Q: An aspartate sits on a loop near the N terminus of the target, a ribosome-associated protein, with a nanobody's CDR2 gathered around it. Here are both chains, each numbered sequentially rather than by an antibody scheme.

Target: MSIGDDMIRLGQFLKLADVVEAGSAVKEVLASGTVRVNGEVETRRGRQLRPGDEVTLPGEQLRVG

Starting nanobody: QVQLVESGGGLVQAGGSLRLSCTASGRLPSDTFMAWFRQAPGKERDRVSAITPLGGITWYHDSVKGRFTISRDNAKNTVYLQMNSLKPEDTAVYYCAAFRFDDDDLSEIFLYWGQGTQVTVSS

Predicted starting complex, target first:
């Protein structure tokens, strides 16, 4: 296991960072292909994030941690 | 029933520091996120900071980033908010909250809220 079991999933992170207003919007935003994790398109809301990961969307650049 | 009890609030001059504590009176579920919120008069309650169940990942509102630090000590059932370089705009009632995410729709499910502690920053 990685250092600590302490993970946040991509969908949770987007909601916590207030870049989507509702949980139902998370699925749509991810399906659009505009969200990248460390430069790669990510469509899974369950993608586990770690400190230092970078999440990008149009107009947003977010770092985990 | 678990109760969250905040302490550490008070009156402080601008530029000063305070450390808030929030202690749970019983066991929290192991997947529990902790957060600090604040509510100034006439405003909505806003998220200030949040921390993952084991304390390894944190989130901060842009207005406090670089000045506030959230941490938790799970052995003591306590979450902290270190507030540095305080500004009059930080004046609010600060609330501790325990929450989890719904597995399906990712809504935040707030399990417990503290009673709030007043922070007043004078210019």
């Amino acid at each position: 296991m990685s250092i600590g079991d302490d993970m946040i999933r991509l969908g949770q992170f987007l909601k916590l960072a207030d870049v989507v207003e509702a949980g139902s919007a998370v699925k749509e935003v991810l399906a659009s292909g505009t969200v990248r994790v460390n430069g790669e398109v990510e469509t899974r809301r369950g993608r586990q994030l770690r400190p230092g990961d970078e999440v990008t969307l149009p107009g947003e650049q977010l770092r985990v941690g | 029933q678990v109760q969250l009890v905040e302490s550490g609030g008070g009156l402080v001059q601008a530029g000063g520091s305070l450390r808030l504590s929030c202690t749970a009176s019983g066991r929290l579920p192991s997947d529990t996120f902790m957060a600090w919120f604040r509510q100034a008069p006439g405003k909505e309650r806003d998220r200030v900071s949040a921390i993952t169940p084991l304390g390894g990942i944190t989130w901060y509102h842009d207005s406090v980033k670089g000045r506030f630090t959230i941490s938790r000590d799970n052995a003591k059932n306590t979450v902290y908010l270190q507030m540095n370089s305080l500004k009059p705009e930080d004046t609010a009632v600060y609330y501790c909250a325990a929450f989890r995410f719904d597995d399906d729709d990712l809504s935040e499910i707030f399990l417990y809220w503290g009673q709030g502690t007043q922070v007043t920053v004078s210019s």

How do they meet?

A: Every structure and outcome here is predicted, with no binding measured. That aspartate is target D6, which hydrogen bonds with binder T52 and the backbone of binder L54, G55 and G56. Nearby, binder I57 lies against target M7, I8, P51 and V64, while binder W59 covers target L16 and A17. CDR3 reaches target R9, G11, Q12, K15, V26 and R45. Each step makes a replacement in the incumbent, the best design so far.

Q: Would ordering G56→R give me a better binder than I have now?

A: No, the prediction is an equivalent binder. This CDR2 position keeps its backbone hydrogen bond to target D6, and arginine adds packing against that residue. Despite the opposite charges, no salt bridge appears. The starting design remains the incumbent.

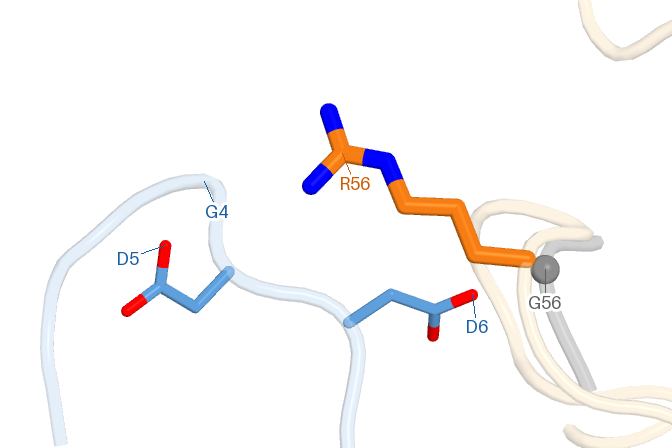
G56→R is shown with the old residue in gray, the new one in orange, and target G4, D5 and D6 in blue. Each close-up shows one of several predicted models, with close polar atoms joined by dashes; the discussion ignores those that don't recur across predictions.

Q: Is binding to the target diminished in the G56→S variant?

A: No, predicted binding is undiminished, though no better. Serine keeps the backbone bond to target D6 and adds packing and a side-chain hydrogen bond there. Meanwhile, binder I57 loses contact with target M7, which may offset the gain. G56 stays.

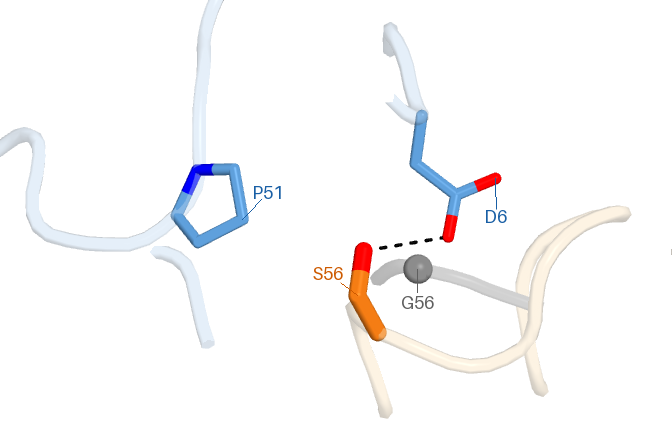
G56→S is shown with target D6 and P51.

Q: Choose one label for L54→R: beneficial, detrimental, or neutral.

A: Neutral, as modelled. Like leucine, arginine at this CDR2 position rests against target D5 and D6 and bonds to D6 through its backbone. It also reaches the backbone of target G4 with a hydrogen bond, but that brings no evident advantage, and the replacement is dropped.

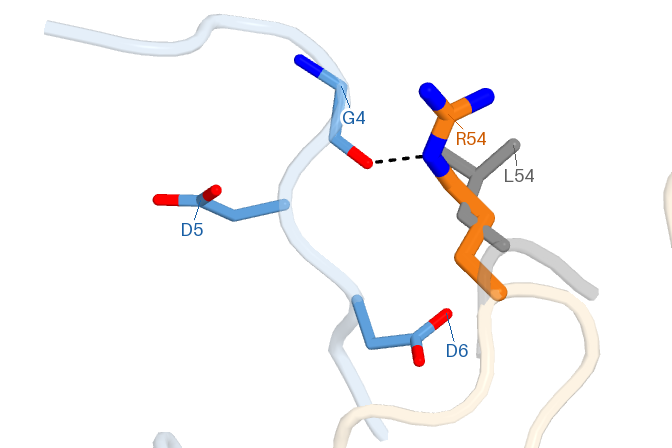
L54→R is shown with target G4, D5 and D6.

Q: Does D104→Q disrupt the binder's association with the target?

A: No, association is predicted to be unaffected. This CDR3 residue bonds to target R45 through its backbone, which glutamine supplies equally well, so the negative charge seems dispensable. Binder T58 also gains a backbone-to-backbone hydrogen bond with target G65, but the incumbent stands.

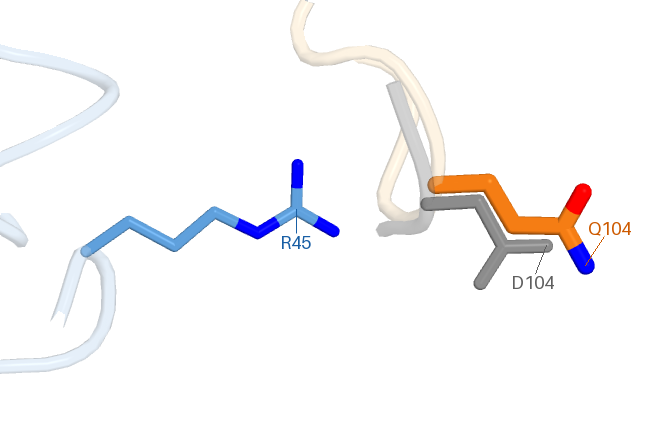
D104→Q is shown with target R45.

Q: If L106→Q were made, would you call the result a stronger or weaker binder?

A: Neither; its expected binding is comparable to before. In CDR3, leucine touches target G11 and V26, whereas the more polar glutamine keeps only G11. The salt bridge from binder E108 to target K15 also disappears. The contacts don't explain why these losses cost so little. L106 stays.

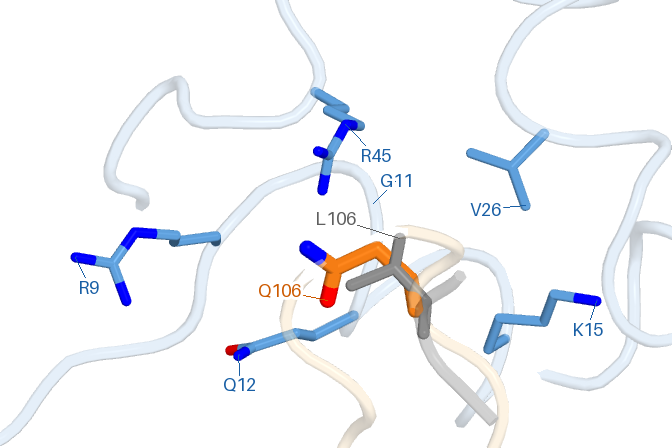
L106→Q is shown with target R9, G11, Q12, K15, V26 and R45.

Q: Would ordering L54→I get me a better binder?

A: No, an equivalent one, by prediction. Isoleucine keeps leucine's packing against target D5 and D6 and extends it to S2, but gives up the backbone hydrogen bond to D6. Rearranging the same hydrophobic bulk looks like an even trade, so the incumbent is unchanged.

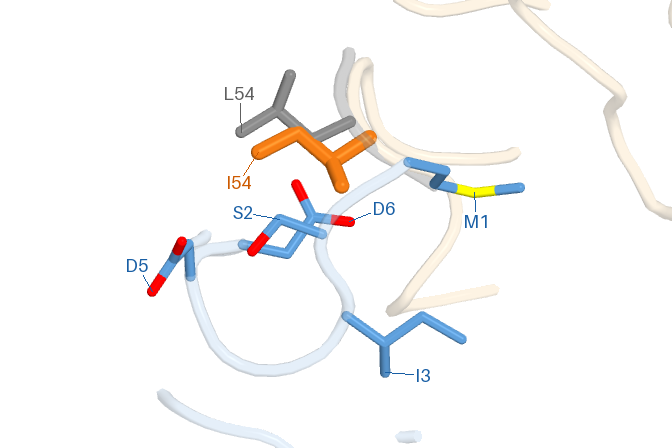
L54→I is shown with target M1, S2, I3, D5 and D6.

Q: Is binding diminished with T58→L?

A: No, computed binding is about the same. Threonine in CDR2 hydrogen bonds to the backbone of target G65; leucine has no hydroxyl and finds no lasting contact. Elsewhere, binder W59 gains a hydrogen bond to the backbone of target L16, and binder L106 meets target K15, while binder A50 parts from target L16. These shifts may balance out. T58 is retained.

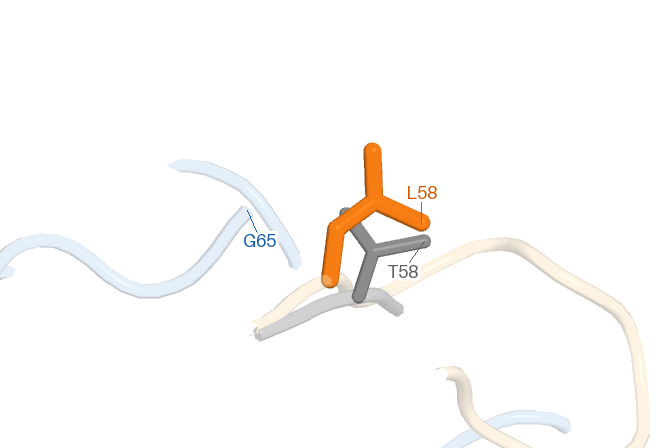
T58→L is shown with target G65.

Q: Which label fits L54→G: beneficial, detrimental, or neutral?

A: Beneficial, in the prediction. Removing the side chain ends its packing against target D5 and D6 but preserves the backbone bond to D6. The gains come elsewhere: the backbone of binder I57 bonds to target D6, binder F101 meets target L16, and binder L106 meets target K15. A residue smaller than leucine, isoleucine or arginine may let CDR2, and with it the whole binder, settle more comfortably. This variant becomes the incumbent.

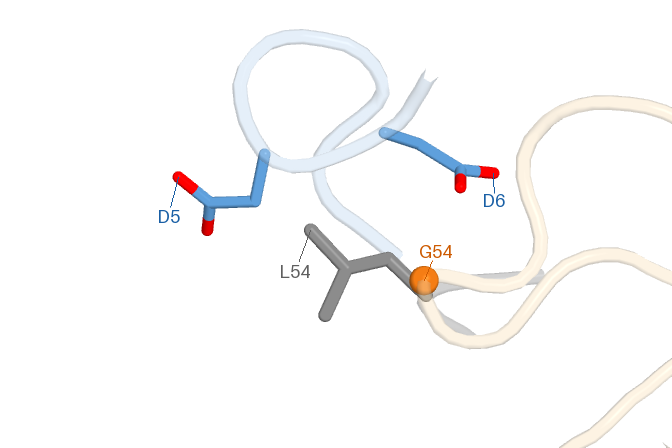
L54→G is shown with target D5 and D6.

Q: Does T32→Y disrupt association?

A: No, modelled association is essentially unaffected. Neither threonine nor the much larger tyrosine makes a persistent target contact from this CDR1 position. Binder I57 loses its new backbone bond to target D6, which suggests that this bond alone doesn't account for the previous step's gain. T32 stays.

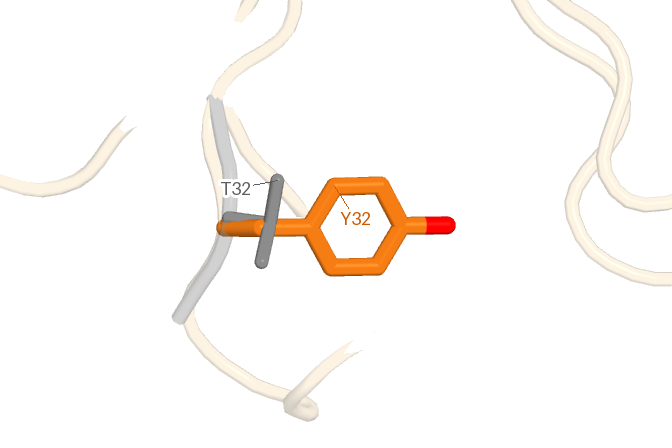
T32→Y is shown, with no target residue close enough to draw.

Q: With D105→T, would you call the binder stronger or weaker?

A: Stronger, according to the prediction. Both aspartate and threonine only graze target G23 from CDR3, and the new contact is in another loop, where binder T52 packs against target I8. Removing a charge from a run of aspartates might ease repulsion within CDR3, but the local contacts don't explain the improvement. T105 joins G54 in the incumbent.

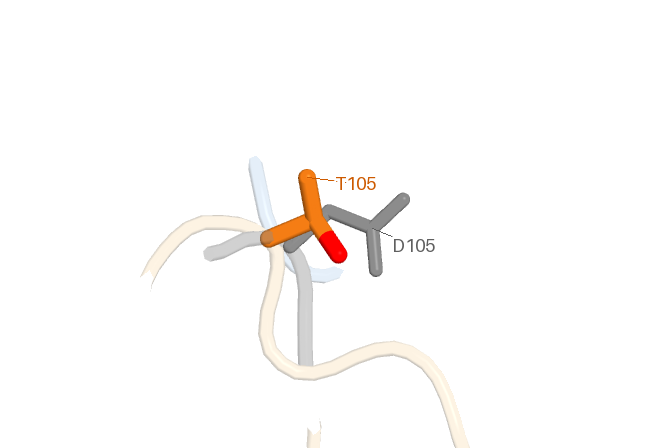
D105→T is shown, with no target residue within drawing range.

Q: Would ordering T52→N give me a better binder than that?

A: Yes, a better binder is predicted. Asparagine keeps this CDR2 position's hydrogen bond to target D6 and exchanges packing against target I8 for a hydrogen bond to the backbone of target M7. An amide has separate donor and acceptor groups, which plausibly suits a loop offering both a carboxylate and accessible backbone.

Further off, binder F33 gains packing against target L16, binder W59 against target D18, and binder F101 against target K15, although the binder's framework R47 loses a salt bridge with target D18. N52 is carried forward with G54 and T105.

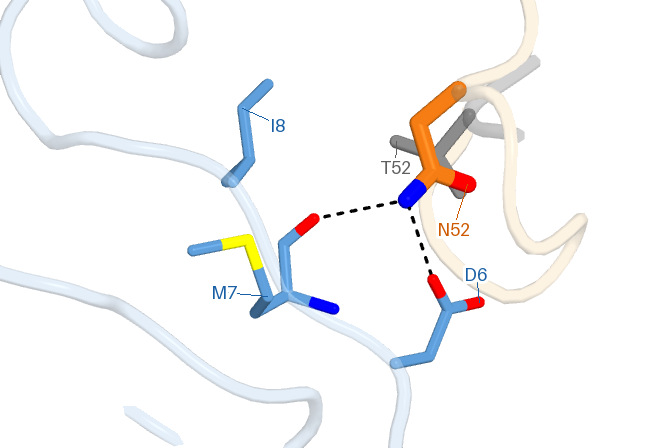
T52→N is shown with target D6, M7 and I8.

Q: Is binding diminished in the D103→G variant?

A: No, it is expected to be undiminished, and no stronger. Binder D103 forms a salt bridge with target R9 in the starting design, but in the incumbent it has only its backbone hydrogen bond to target R45. Glycine preserves that, which is probably why CDR3 can spare the side chain. The incumbent keeps D103.

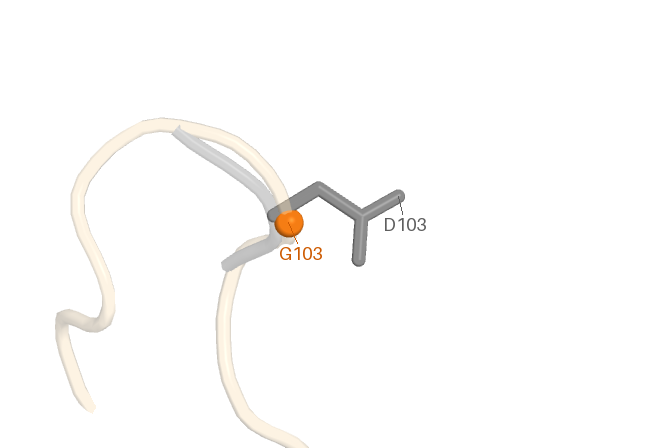
D103→G is shown without any target residue drawn.

Q: Choose a label for G56→S on this incumbent: beneficial, detrimental, or neutral.

A: Neutral again, as computed. Serine once more adds packing and a hydrogen bond to target D6 on top of the backbone bond. This time binder T58 loses its hydrogen bonding to target G65. In both backgrounds, a local gain comes with a loss at a neighboring position, so the effects may cancel. G56 remains.

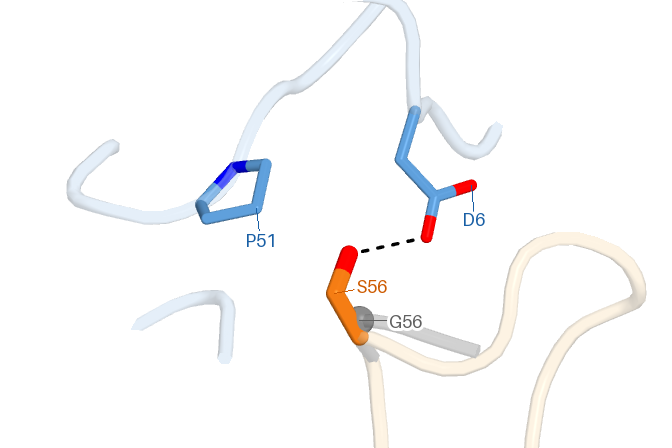
G56→S is shown with target D6 and P51.

Q: Does F33→S disrupt the binder's association with the target?

A: Yes, predicted association is severely disrupted. In the incumbent, this CDR1 phenylalanine lies against target I8, Q12 and L16, a largely hydrophobic patch spanning loop and helix. Small, polar serine presumably cannot cover it. The variant cannot be placed reliably on the target, so its contacts are unknown, and it is set aside.

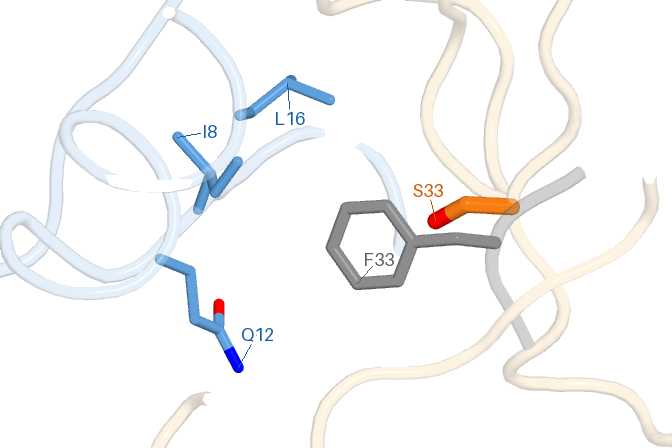
F33→S is shown with target I8, Q12 and L16.

Q: If F33→E were made, would the binder be stronger or weaker?

A: Far weaker, by prediction. Glutamate is longer than serine, but it would bring a charge to where the ring meets target I8 and L16, and taking a carboxylate out of water is costly. That is an inference, since no trustworthy bound arrangement emerges. F33 stays.

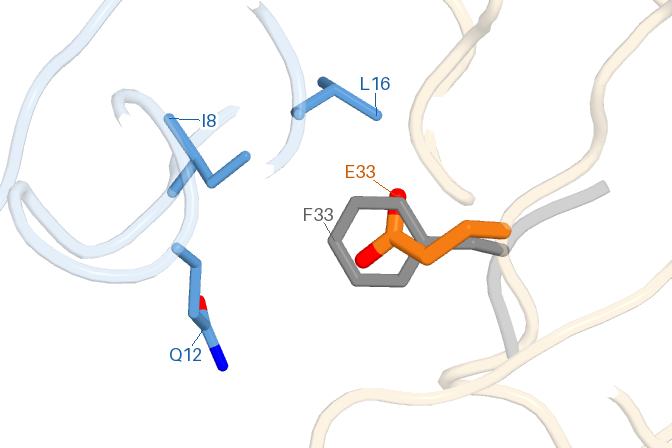
F33→E is shown with target I8, Q12 and L16.

Q: Would ordering F33→H give me a better binder?

A: No, a much worse one is predicted. Histidine keeps a flat aromatic ring, yet the way this variant sits on the target is also uncertain. Its ring is smaller and more polar than phenylalanine's. Taken with serine and glutamate, this suggests that the patch at target I8, Q12 and L16 needs a broad nonpolar partner. The incumbent holds.

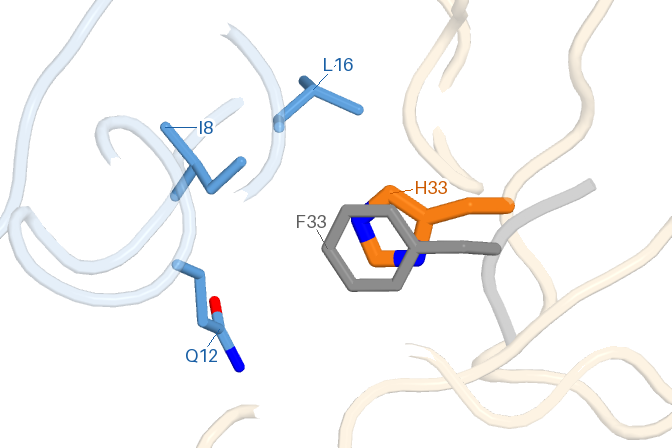
F33→H is shown with target I8, Q12 and L16.

Q: Is binding diminished in the G54→V variant?

A: No, modelled binding is about level. By now binder G54 only brushes target D6, and valine restores packing against target D5 and D6 without benefit. Glycine is therefore not essential in this background. Valine may be small enough to fit, or the intervening replacements may have made the position more tolerant. G54 is kept.

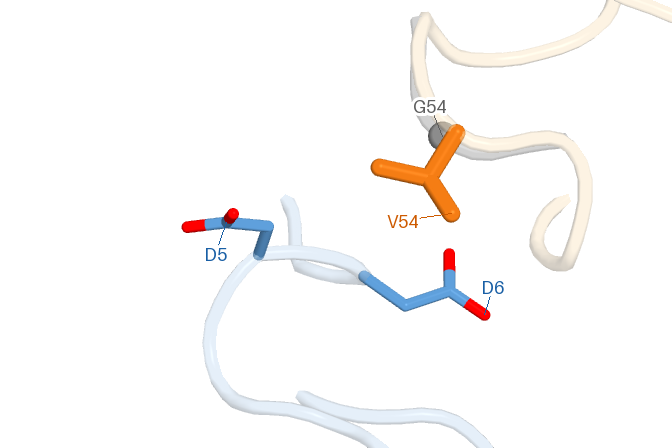
G54→V is shown with target D5 and D6.

Q: Which design comes out best overall?

A: The one carrying L54→G, D105→T and T52→N. It is predicted to be far better than the starting nanobody, with a confidently modelled interface.

Final nanobody: QVQLVESGGGLVQAGGSLRLSCTASGRLPSDTFMAWFRQAPGKERDRVSAINPGGGITWYHDSVKGRFTISRDNAKNTVYLQMNSLKPEDTAVYYCAAFRFDDDTLSEIFLYWGQGTQVTVSS

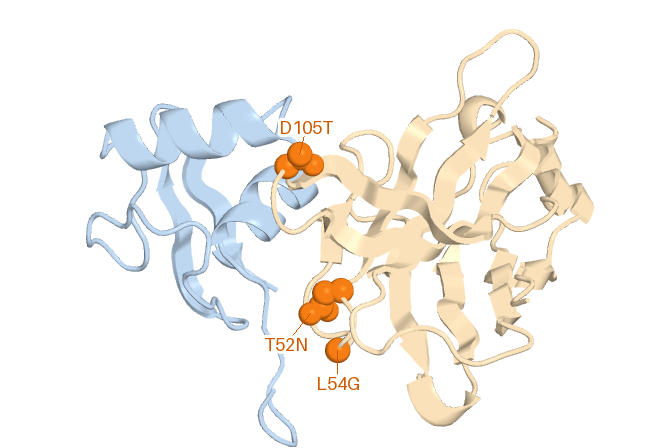
The whole final complex is shown with the target in pale blue, the binder in pale orange, and the replacements T52→N, L54→G and D105→T marked by orange spheres.

Q: What does this target want from a binder?

A: The predictions favor a large nonpolar ring at binder position 33, against target I8, Q12 and L16. Along the target's N-terminal loop, they favor the amide of binder N52, bonding to target D6 and the backbone of M7, and a small residue at binder position 54. At binder position 105 they prefer threonine to aspartate, for unclear reasons.

The modelled interface also rests on hydrophobic binder residues: I57 against target M7, I8, P51 and V64; W59 against target L16, A17 and D18; and F101 against target Q12, K15 and L16. Binder R47 bonds to the backbone of target L16, and binder E108 pairs with target K15. None of these is varied, so their importance is inferred from contacts alone.

Binder positions 56, 103 and 104 bond through their backbones and tolerate the replacements tried, as do 58 and 106 despite lost contacts. The predictions give no reward for adding arginine near target D6 or for extra packing from binder positions 54 and 56. Above all, they argue against a small, polar or charged residue in place of binder F33.